The target is a DUF1836 domain-containing protein from Faecalicoccus.

Target sequence: MKTTRQIKEELLHFTCPRWSDLPDFELYMDQLIACITKYLEPLYFQEEKILTNSMVNNYVKHSILEPPIKKHYNAKHMAYLIVVCILKRVFTLTEIAQLIEVQSRMQNSNYVEAYDKFSSYLEIYLHEVMEKGNLNELSPRYRSKEEELLCNVVSSIALKIYTEYYLLSTKK

Starting minibinder sequence: NEEGMTTREQYEAAARRYPKVKRFLRKFAEKQPGLPGYRELRALFLRVKAETRAEMARLKRLMAREGQ

All structures and effects on binding described here are computed by a prediction model, and none has been measured in the laboratory.

The first design gives the binder valine in place of Phe45 and glutamine in place of Glu55, both in helix 2. Predicted binding is much weaker than for the starting sequence, which remains the baseline. Phe45 rests against the target's Pro23, Phe25 and Cys35, whereas valine only grazes Phe25, and position 55 loses a faint contact with target Tyr28. The small valine probably leaves a hydrophobic patch unfilled, although the two mutations are not tested separately.

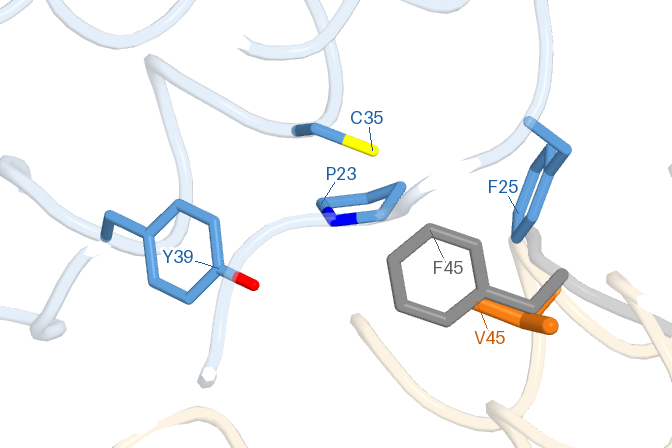
Valine in place of Phe45 near target Pro23, Phe25 and Cys35, with the old side chain gray, the new one orange and target residues blue. Dashes in these pictures mark polar contacts in a single prediction; some don't hold up in repeat predictions, and the text doesn't count them.

Helix 1 next receives glutamine in place of Lys20, isoleucine in place of Val21 and asparagine in place of Phe24. Predicted binding is far weaker. The model cannot place this binder reliably, so only the old contacts offer clues. All three original residues meet the target's Phe25, and Phe24 also covers its Leu22 and Pro23. A small, polar asparagine is plausibly a poor match for that nonpolar surface.

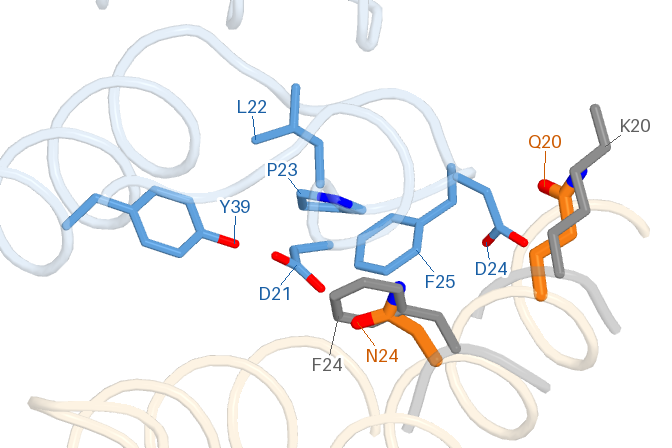
Asparagine in place of Phe24 and glutamine in place of Lys20, with target Leu22, Pro23, Asp24 and Phe25.

With histidine in place of Glu3 in the binder's opening loop and leucine in place of Phe24, predicted binding is weaker. Glu3 lies against the target's Lys70 and Lys71, a good setting for an acid, while histidine only brushes Lys70 and His72. Leucine keeps target Pro23 and Phe25 but no longer reaches Leu22. Either loss could contribute, and a new salt bridge from binder Arg23 to target Asp24 does not appear to compensate.

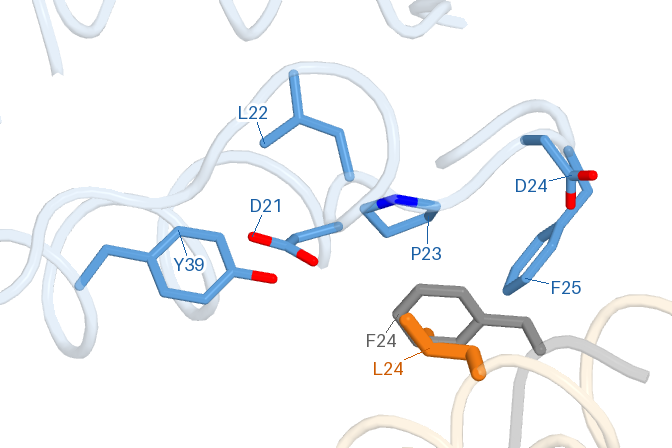
Leucine in place of Phe24, beside target Leu22, Pro23 and Phe25.

Isoleucine in place of Val21 is now paired with lysine in place of Gly37, in the loop between the binder's helices. Predicted binding is stronger, and both mutations enter the baseline. Isoleucine sits against target Phe25 as valine does, with a little more hydrocarbon to bury. Lysine lightly touches target Lys38 and Pro42, where glycine has no lasting contact. Elsewhere, binder Lys20 gains a salt bridge to target Glu26, and binder Arg17 meets target His72. The benefit may come from either mutation or from these accompanying adjustments.

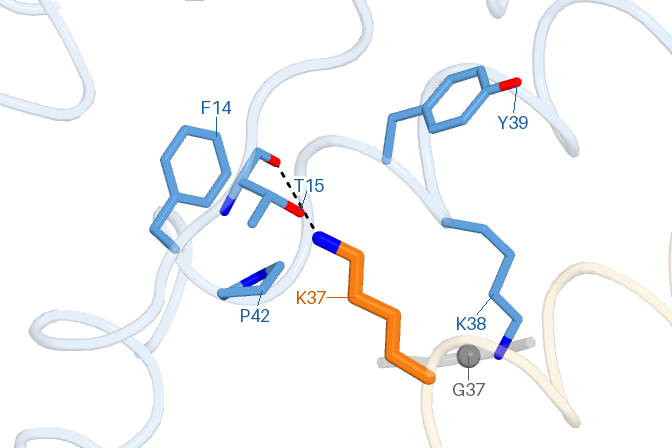
Lysine in place of Gly37, near target Lys38, Tyr39 and Pro42.

The next design carries alanine in place of Glu2, phenylalanine in place of Arg17 and tyrosine in place of Phe24. It has much weaker predicted binding and no dependable bound position. In the baseline, Glu2 hardly reaches target Lys71, but Arg17 in helix 1 lies along target Glu26 and hydrogen-bonds to His72. Phenylalanine offers neither that bond nor a positive charge, which is one possible cause. The effect of adding a hydroxyl at position 24 cannot be separated from it.

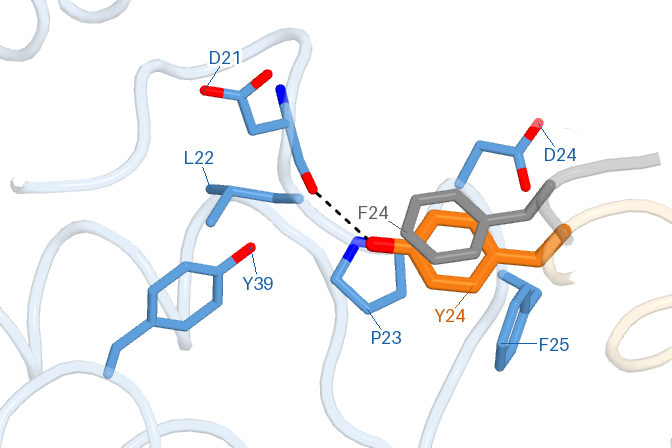
Tyrosine in place of Phe24, with target Asp21, Leu22, Pro23 and Phe25.

Putting tyrosine in place of Lys37, tyrosine in place of Leu44 and tryptophan in place of Glu55 makes predicted binding weaker. Tyr37 settles against the target's Lys38 and Tyr39. In helix 2, however, position 44 trades target Cys35 and Lys38 for Gln31 while keeping Ala34. Tryptophan finds no steady partner, forfeiting the hydrogen bond that Glu55 makes to target Tyr28 in this baseline. The added aromatic bulk seems not to repay the contacts it displaces.

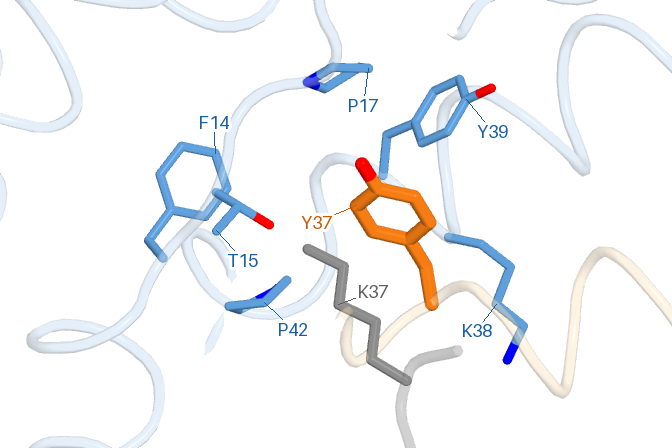
Tyrosine in place of Lys37, near target Lys38, Tyr39 and Pro42.

Methionine in place of Arg17 comes with phenylalanine in place of Leu44 and histidine in place of Val48. Predicted binding weakens sharply, and the binder's placement is uncertain. The original residues span much of the site: Arg17 meets target Glu26 and His72, Leu44 meets target Ala34, Cys35 and Lys38, and Val48 meets target Gln31. Two new rings on helix 2 may crowd the target's helix, while methionine removes a charge beside an acidic residue.

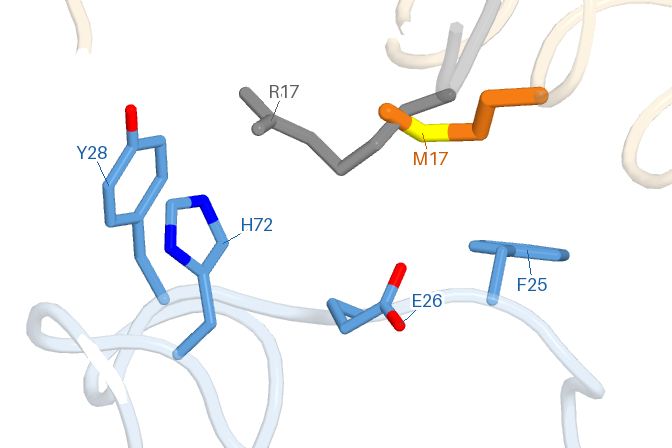
Methionine in place of Arg17, with target Phe25, Glu26 and His72.

Another design uses leucine in place of Glu2, isoleucine in place of Leu44 and arginine in place of Glu51. The result is stronger predicted binding, so all three are carried forward. Leu2 makes fuller contact with target Lys71, and Ile44 retains target Ala34 and Lys38. In helix 2, Arg51 exchanges the glutamate's hydrogen bond to target Gln31 for a salt bridge with Asp30 and contact with Tyr28. Arginine suits such a spot because its flat, positive tip can pair with an acid and lie against a ring, though no single mutation can be credited here.

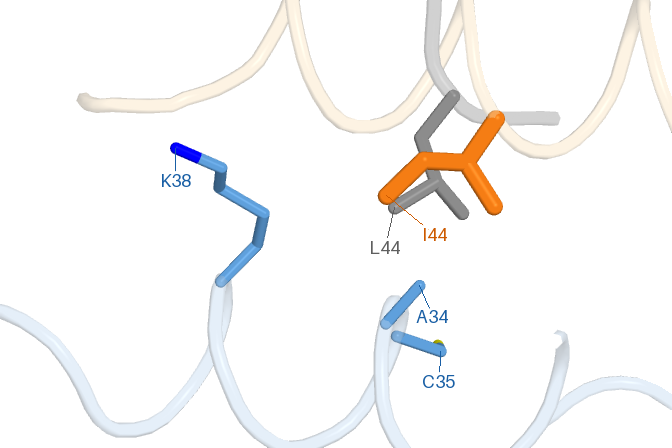
Isoleucine in place of Leu44, beside target Ala34, Cys35 and Lys38.

In the binder's loops, serine goes in place of Asn1 and methionine in place of Gln32. Predicted binding is much weaker than for the new baseline. Neither position holds the target steadily before or after, so direct contacts do not explain the result. The binder does shift as a whole, and it loses both the salt bridge that its Lys37 now makes to target Glu41 and the contact between its Val48 and target Phe25.

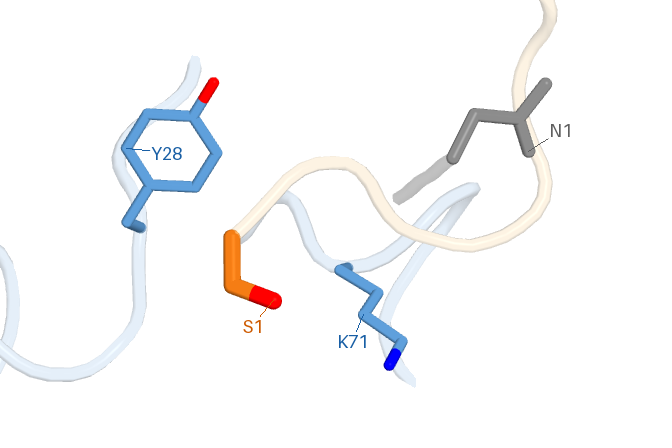
Serine in place of Asn1, with the two binders superimposed and target Tyr28 and Lys71 drawn.

When tyrosine in place of Phe24 is combined with glycine in place of Glu55, predicted binding is far weaker. No trustworthy arrangement of the complex emerges. Glycine removes the side chain that touches and hydrogen-bonds to target Tyr28, and its flexibility tends to destabilize helices. Tyrosine keeps a ring that could cover target Leu22, Pro23 and Phe25, so glycine is the more drastic change chemically, but either could contribute.

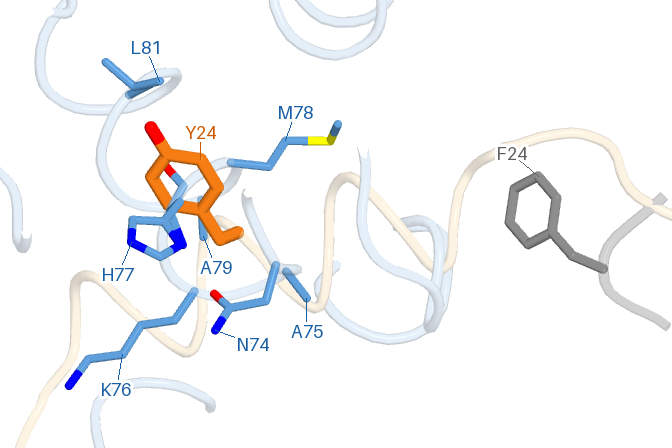
Tyrosine in place of Phe24, overlaid on the baseline's pose, with target residues including Asn74, His77 and Met78.

Aspartate in place of Glu3, together with methionine in place of Gln32, gives much weaker predicted binding. Glu3 has a backbone hydrogen bond to target Lys70 and leans on Lys71, while the shorter aspartate only skims them. Met32 again has no stable target contact. Its presence in two large losses makes it a suspect, perhaps through an effect on the loop's shape, but it is never tested alone.

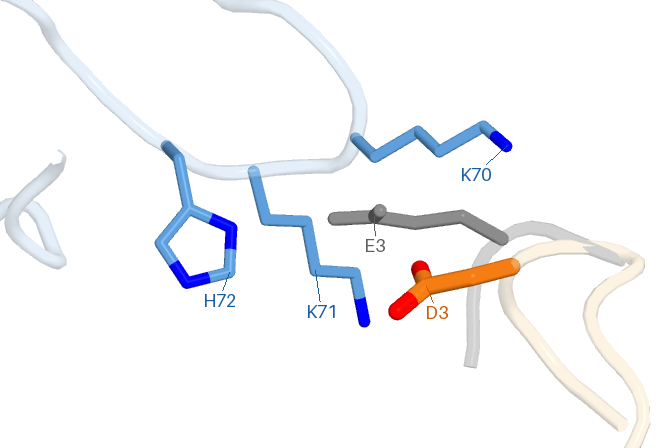
Aspartate in place of Glu3, near target Lys70, Lys71 and His72.

The binder next takes arginine in place of Pro36, phenylalanine in place of Leu41 and proline in place of Glu55. Predicted binding is far weaker, and the model finds no convincing placement. In the baseline, Leu41 in helix 2 fits against target Lys38 and Tyr39, where a rigid ring might be too large. Pro36 only grazes target His13 and Thr15 but may shape the binder's loop. Proline at 55 cannot keep the glutamate's bond to target Tyr28 and is also likely to distort the helix.

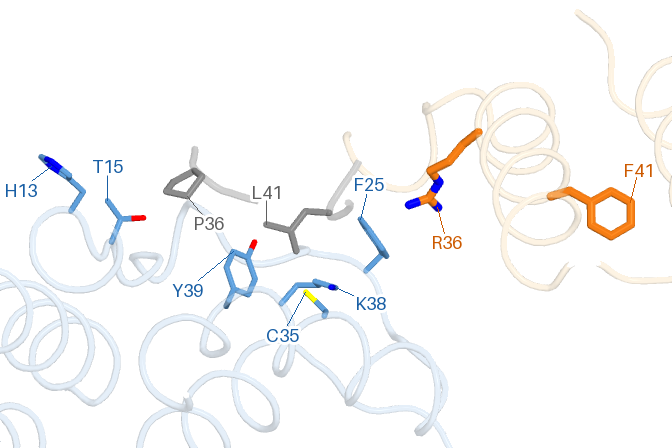
Phenylalanine in place of Leu41 and arginine in place of Pro36, overlaid on the baseline's pose, with target His13, Thr15, Lys38 and Tyr39.

With arginine in place of Glu40 and asparagine in place of Arg51, both in helix 2, predicted binding becomes weaker. Position 40 still contacts target Lys38 but now brings a positive charge close to another. Asn51 loses target Asp30 and Tyr28 and makes only slight contact with Gln31. Both charge repulsion and the lost reach of the long arginine are reasonable explanations.

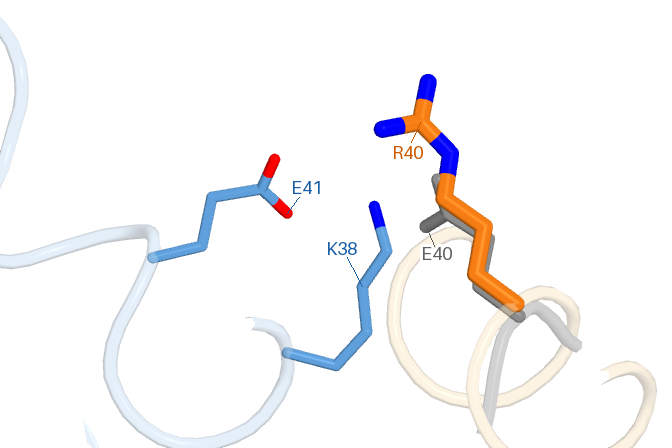
Arginine in place of Glu40, beside target Lys38 and Glu41.

Leucine in place of Phe24 returns, this time with arginine in place of Lys27 and aspartate in place of Glu40. Predicted binding is about the same, and the baseline is kept. Leucine again covers target Pro23 and Phe25 without Leu22. Arg27 in helix 1 extends a light touch on target Ser20 to Asp21 and Leu22, and Asp40 forms a salt bridge with target Lys38. These additions may offset a cost from leucine, or leucine may cost little in this setting.

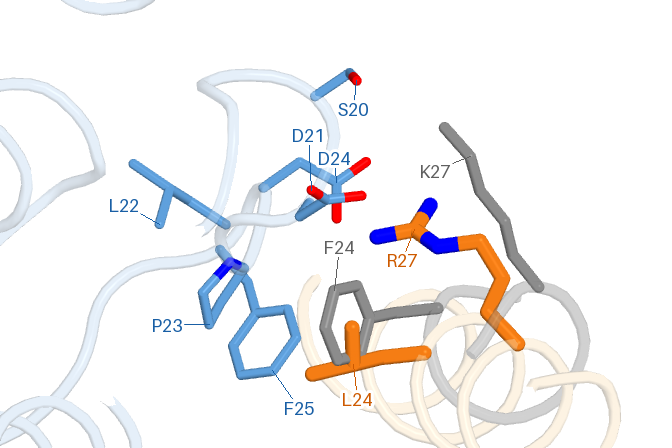
Leucine in place of Phe24 and arginine in place of Lys27, along the target stretch from Ser20 to Phe25.

A design with methionine in place of Phe24, lysine in place of Gln32 and isoleucine in place of Leu41 shows weaker predicted binding. Methionine, like leucine, reaches target Pro23 and Phe25 but misses Leu22. Lys32 has no regular partner, and Ile41 adds target Cys35 to the existing Lys38 and Tyr39 contacts. Binder Lys37 trades its salt bridge with target Glu41 for hydrogen bonding to Thr15. With gains and losses so mixed, the contacts point to no clear cause.

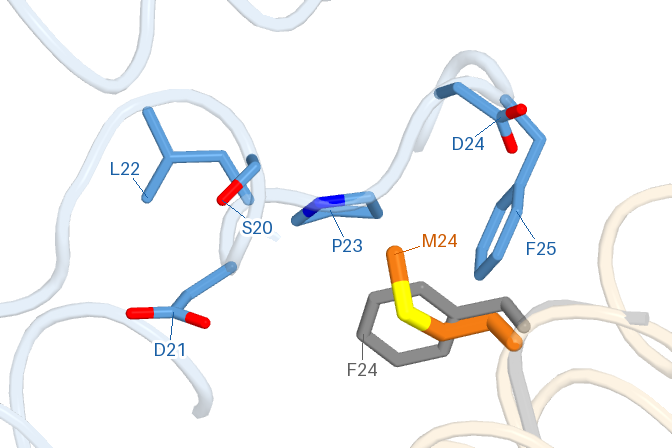
Methionine in place of Phe24, with target Leu22, Pro23 and Phe25.

Arginine in place of Lys37 and tyrosine in place of Arg51 leave predicted binding essentially unchanged, and neither is adopted. Arg37 keeps the salt bridge to target Glu41 and adds one to Glu10, but it lies near the target's positive Lys38 as well as Lys2. Tyr51 holds on to target Tyr28 and gives up Asp30. The effects may cancel, and the Asp30 salt bridge appears dispensable in this combination.

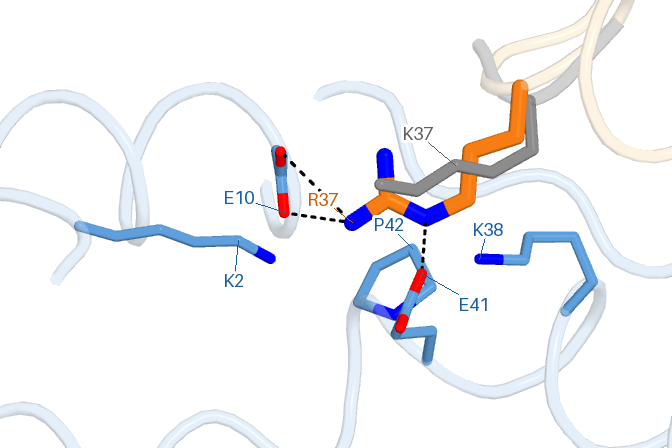
Arginine in place of Lys37, among target Lys2, Glu10, Lys38 and Glu41.

Next come alanine in place of Glu3, glutamate in place of Arg23 and tyrosine in place of Phe24. Predicted binding holds roughly level, and the baseline stands. Ala3 keeps only a trace of contact with target Lys70, and Glu23 in helix 1 loses the salt bridge to target Asp24. Tyr24 preserves the ring's contacts with target Leu22, Pro23 and Phe25 and adds a hydrogen bond to the backbone of Asp21, possibly balancing those losses. Tyrosine can therefore fit here, which suggests that the earlier Tyr24 designs suffer from their other mutations or from the combinations.

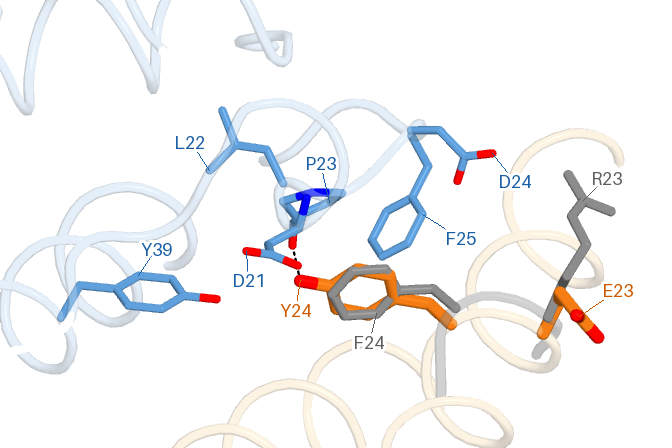
Tyrosine in place of Phe24 and glutamate in place of Arg23, near target Asp21, Pro23, Asp24 and Phe25.

With valine in place of Phe45 and threonine in place of Val48, predicted binding is much weaker. Val45 touches target Phe25 but abandons Pro23 and Cys35. Thr48 keeps target Gln31 while losing the nonpolar Phe25 and Leu27. Threonine is close to valine in size, so its hydroxyl may be what fits poorly. Together with the first design, this suggests that the middle of helix 2 needs to fill a hydrophobic surface.

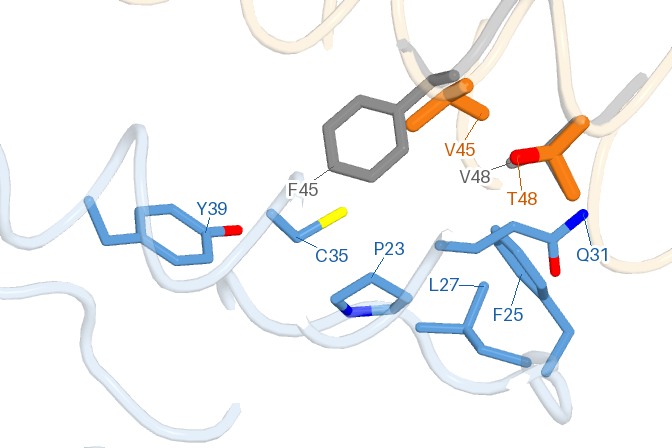
Threonine in place of Val48 and valine in place of Phe45, with target Pro23, Phe25, Leu27, Gln31 and Cys35.

The best design overall is the eighth, with far stronger predicted binding than the start. It has leucine in place of Glu2, isoleucine in place of Val21, lysine in place of Gly37, isoleucine in place of Leu44 and arginine in place of Glu51.

Final sequence: NLEGMTTREQYEAAARRYPKIKRFLRKFAEKQPGLPKYRELRAIFLRVKARTRAEMARLKRLMAREGQ

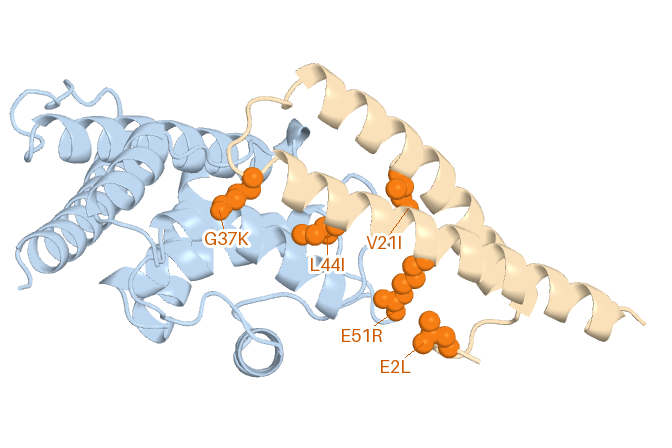
The whole final complex, with the target pale blue, the binder pale orange and side chains that differ from the start as orange spheres.

Because every design changes several residues, the preferences of single positions are inferences. The predictions favor a hydrophobic center around the target's Pro23, Phe25 and Cys35, supplied by binder Ile21, Phe24, Phe45 and Val48. Position 45 appears to need a large nonpolar side chain and position 48 a compact one. At 24, an aromatic ring gives the fullest coverage, and tyrosine or leucine is tolerated in some combinations. Aliphatic residues at binder positions 41 and 44 suit the target helix bearing Ala34, Lys38 and Tyr39.

Around that center, the predictions favor side chains matched to their neighbors: binder Arg17 by target Glu26 and His72, a positive residue at 37 by target Glu41, and an acid at 40 by target Lys38. They also favor arginine or possibly tyrosine at 51, along with Glu55, against target Tyr28, while binder Leu2 and Glu3 cover the target's Lys70 and Lys71 loop. The changes to avoid in the binder, on these predictions, are shrinking Phe45, putting small polar residues at 24 or 48, adding rings at 41 or 44, making 40 positive, and replacing Arg17 or Glu55. Binder Gln32 also seems best kept, since every design that replaces it has weaker predicted binding even though it makes no steady contact in the final complex.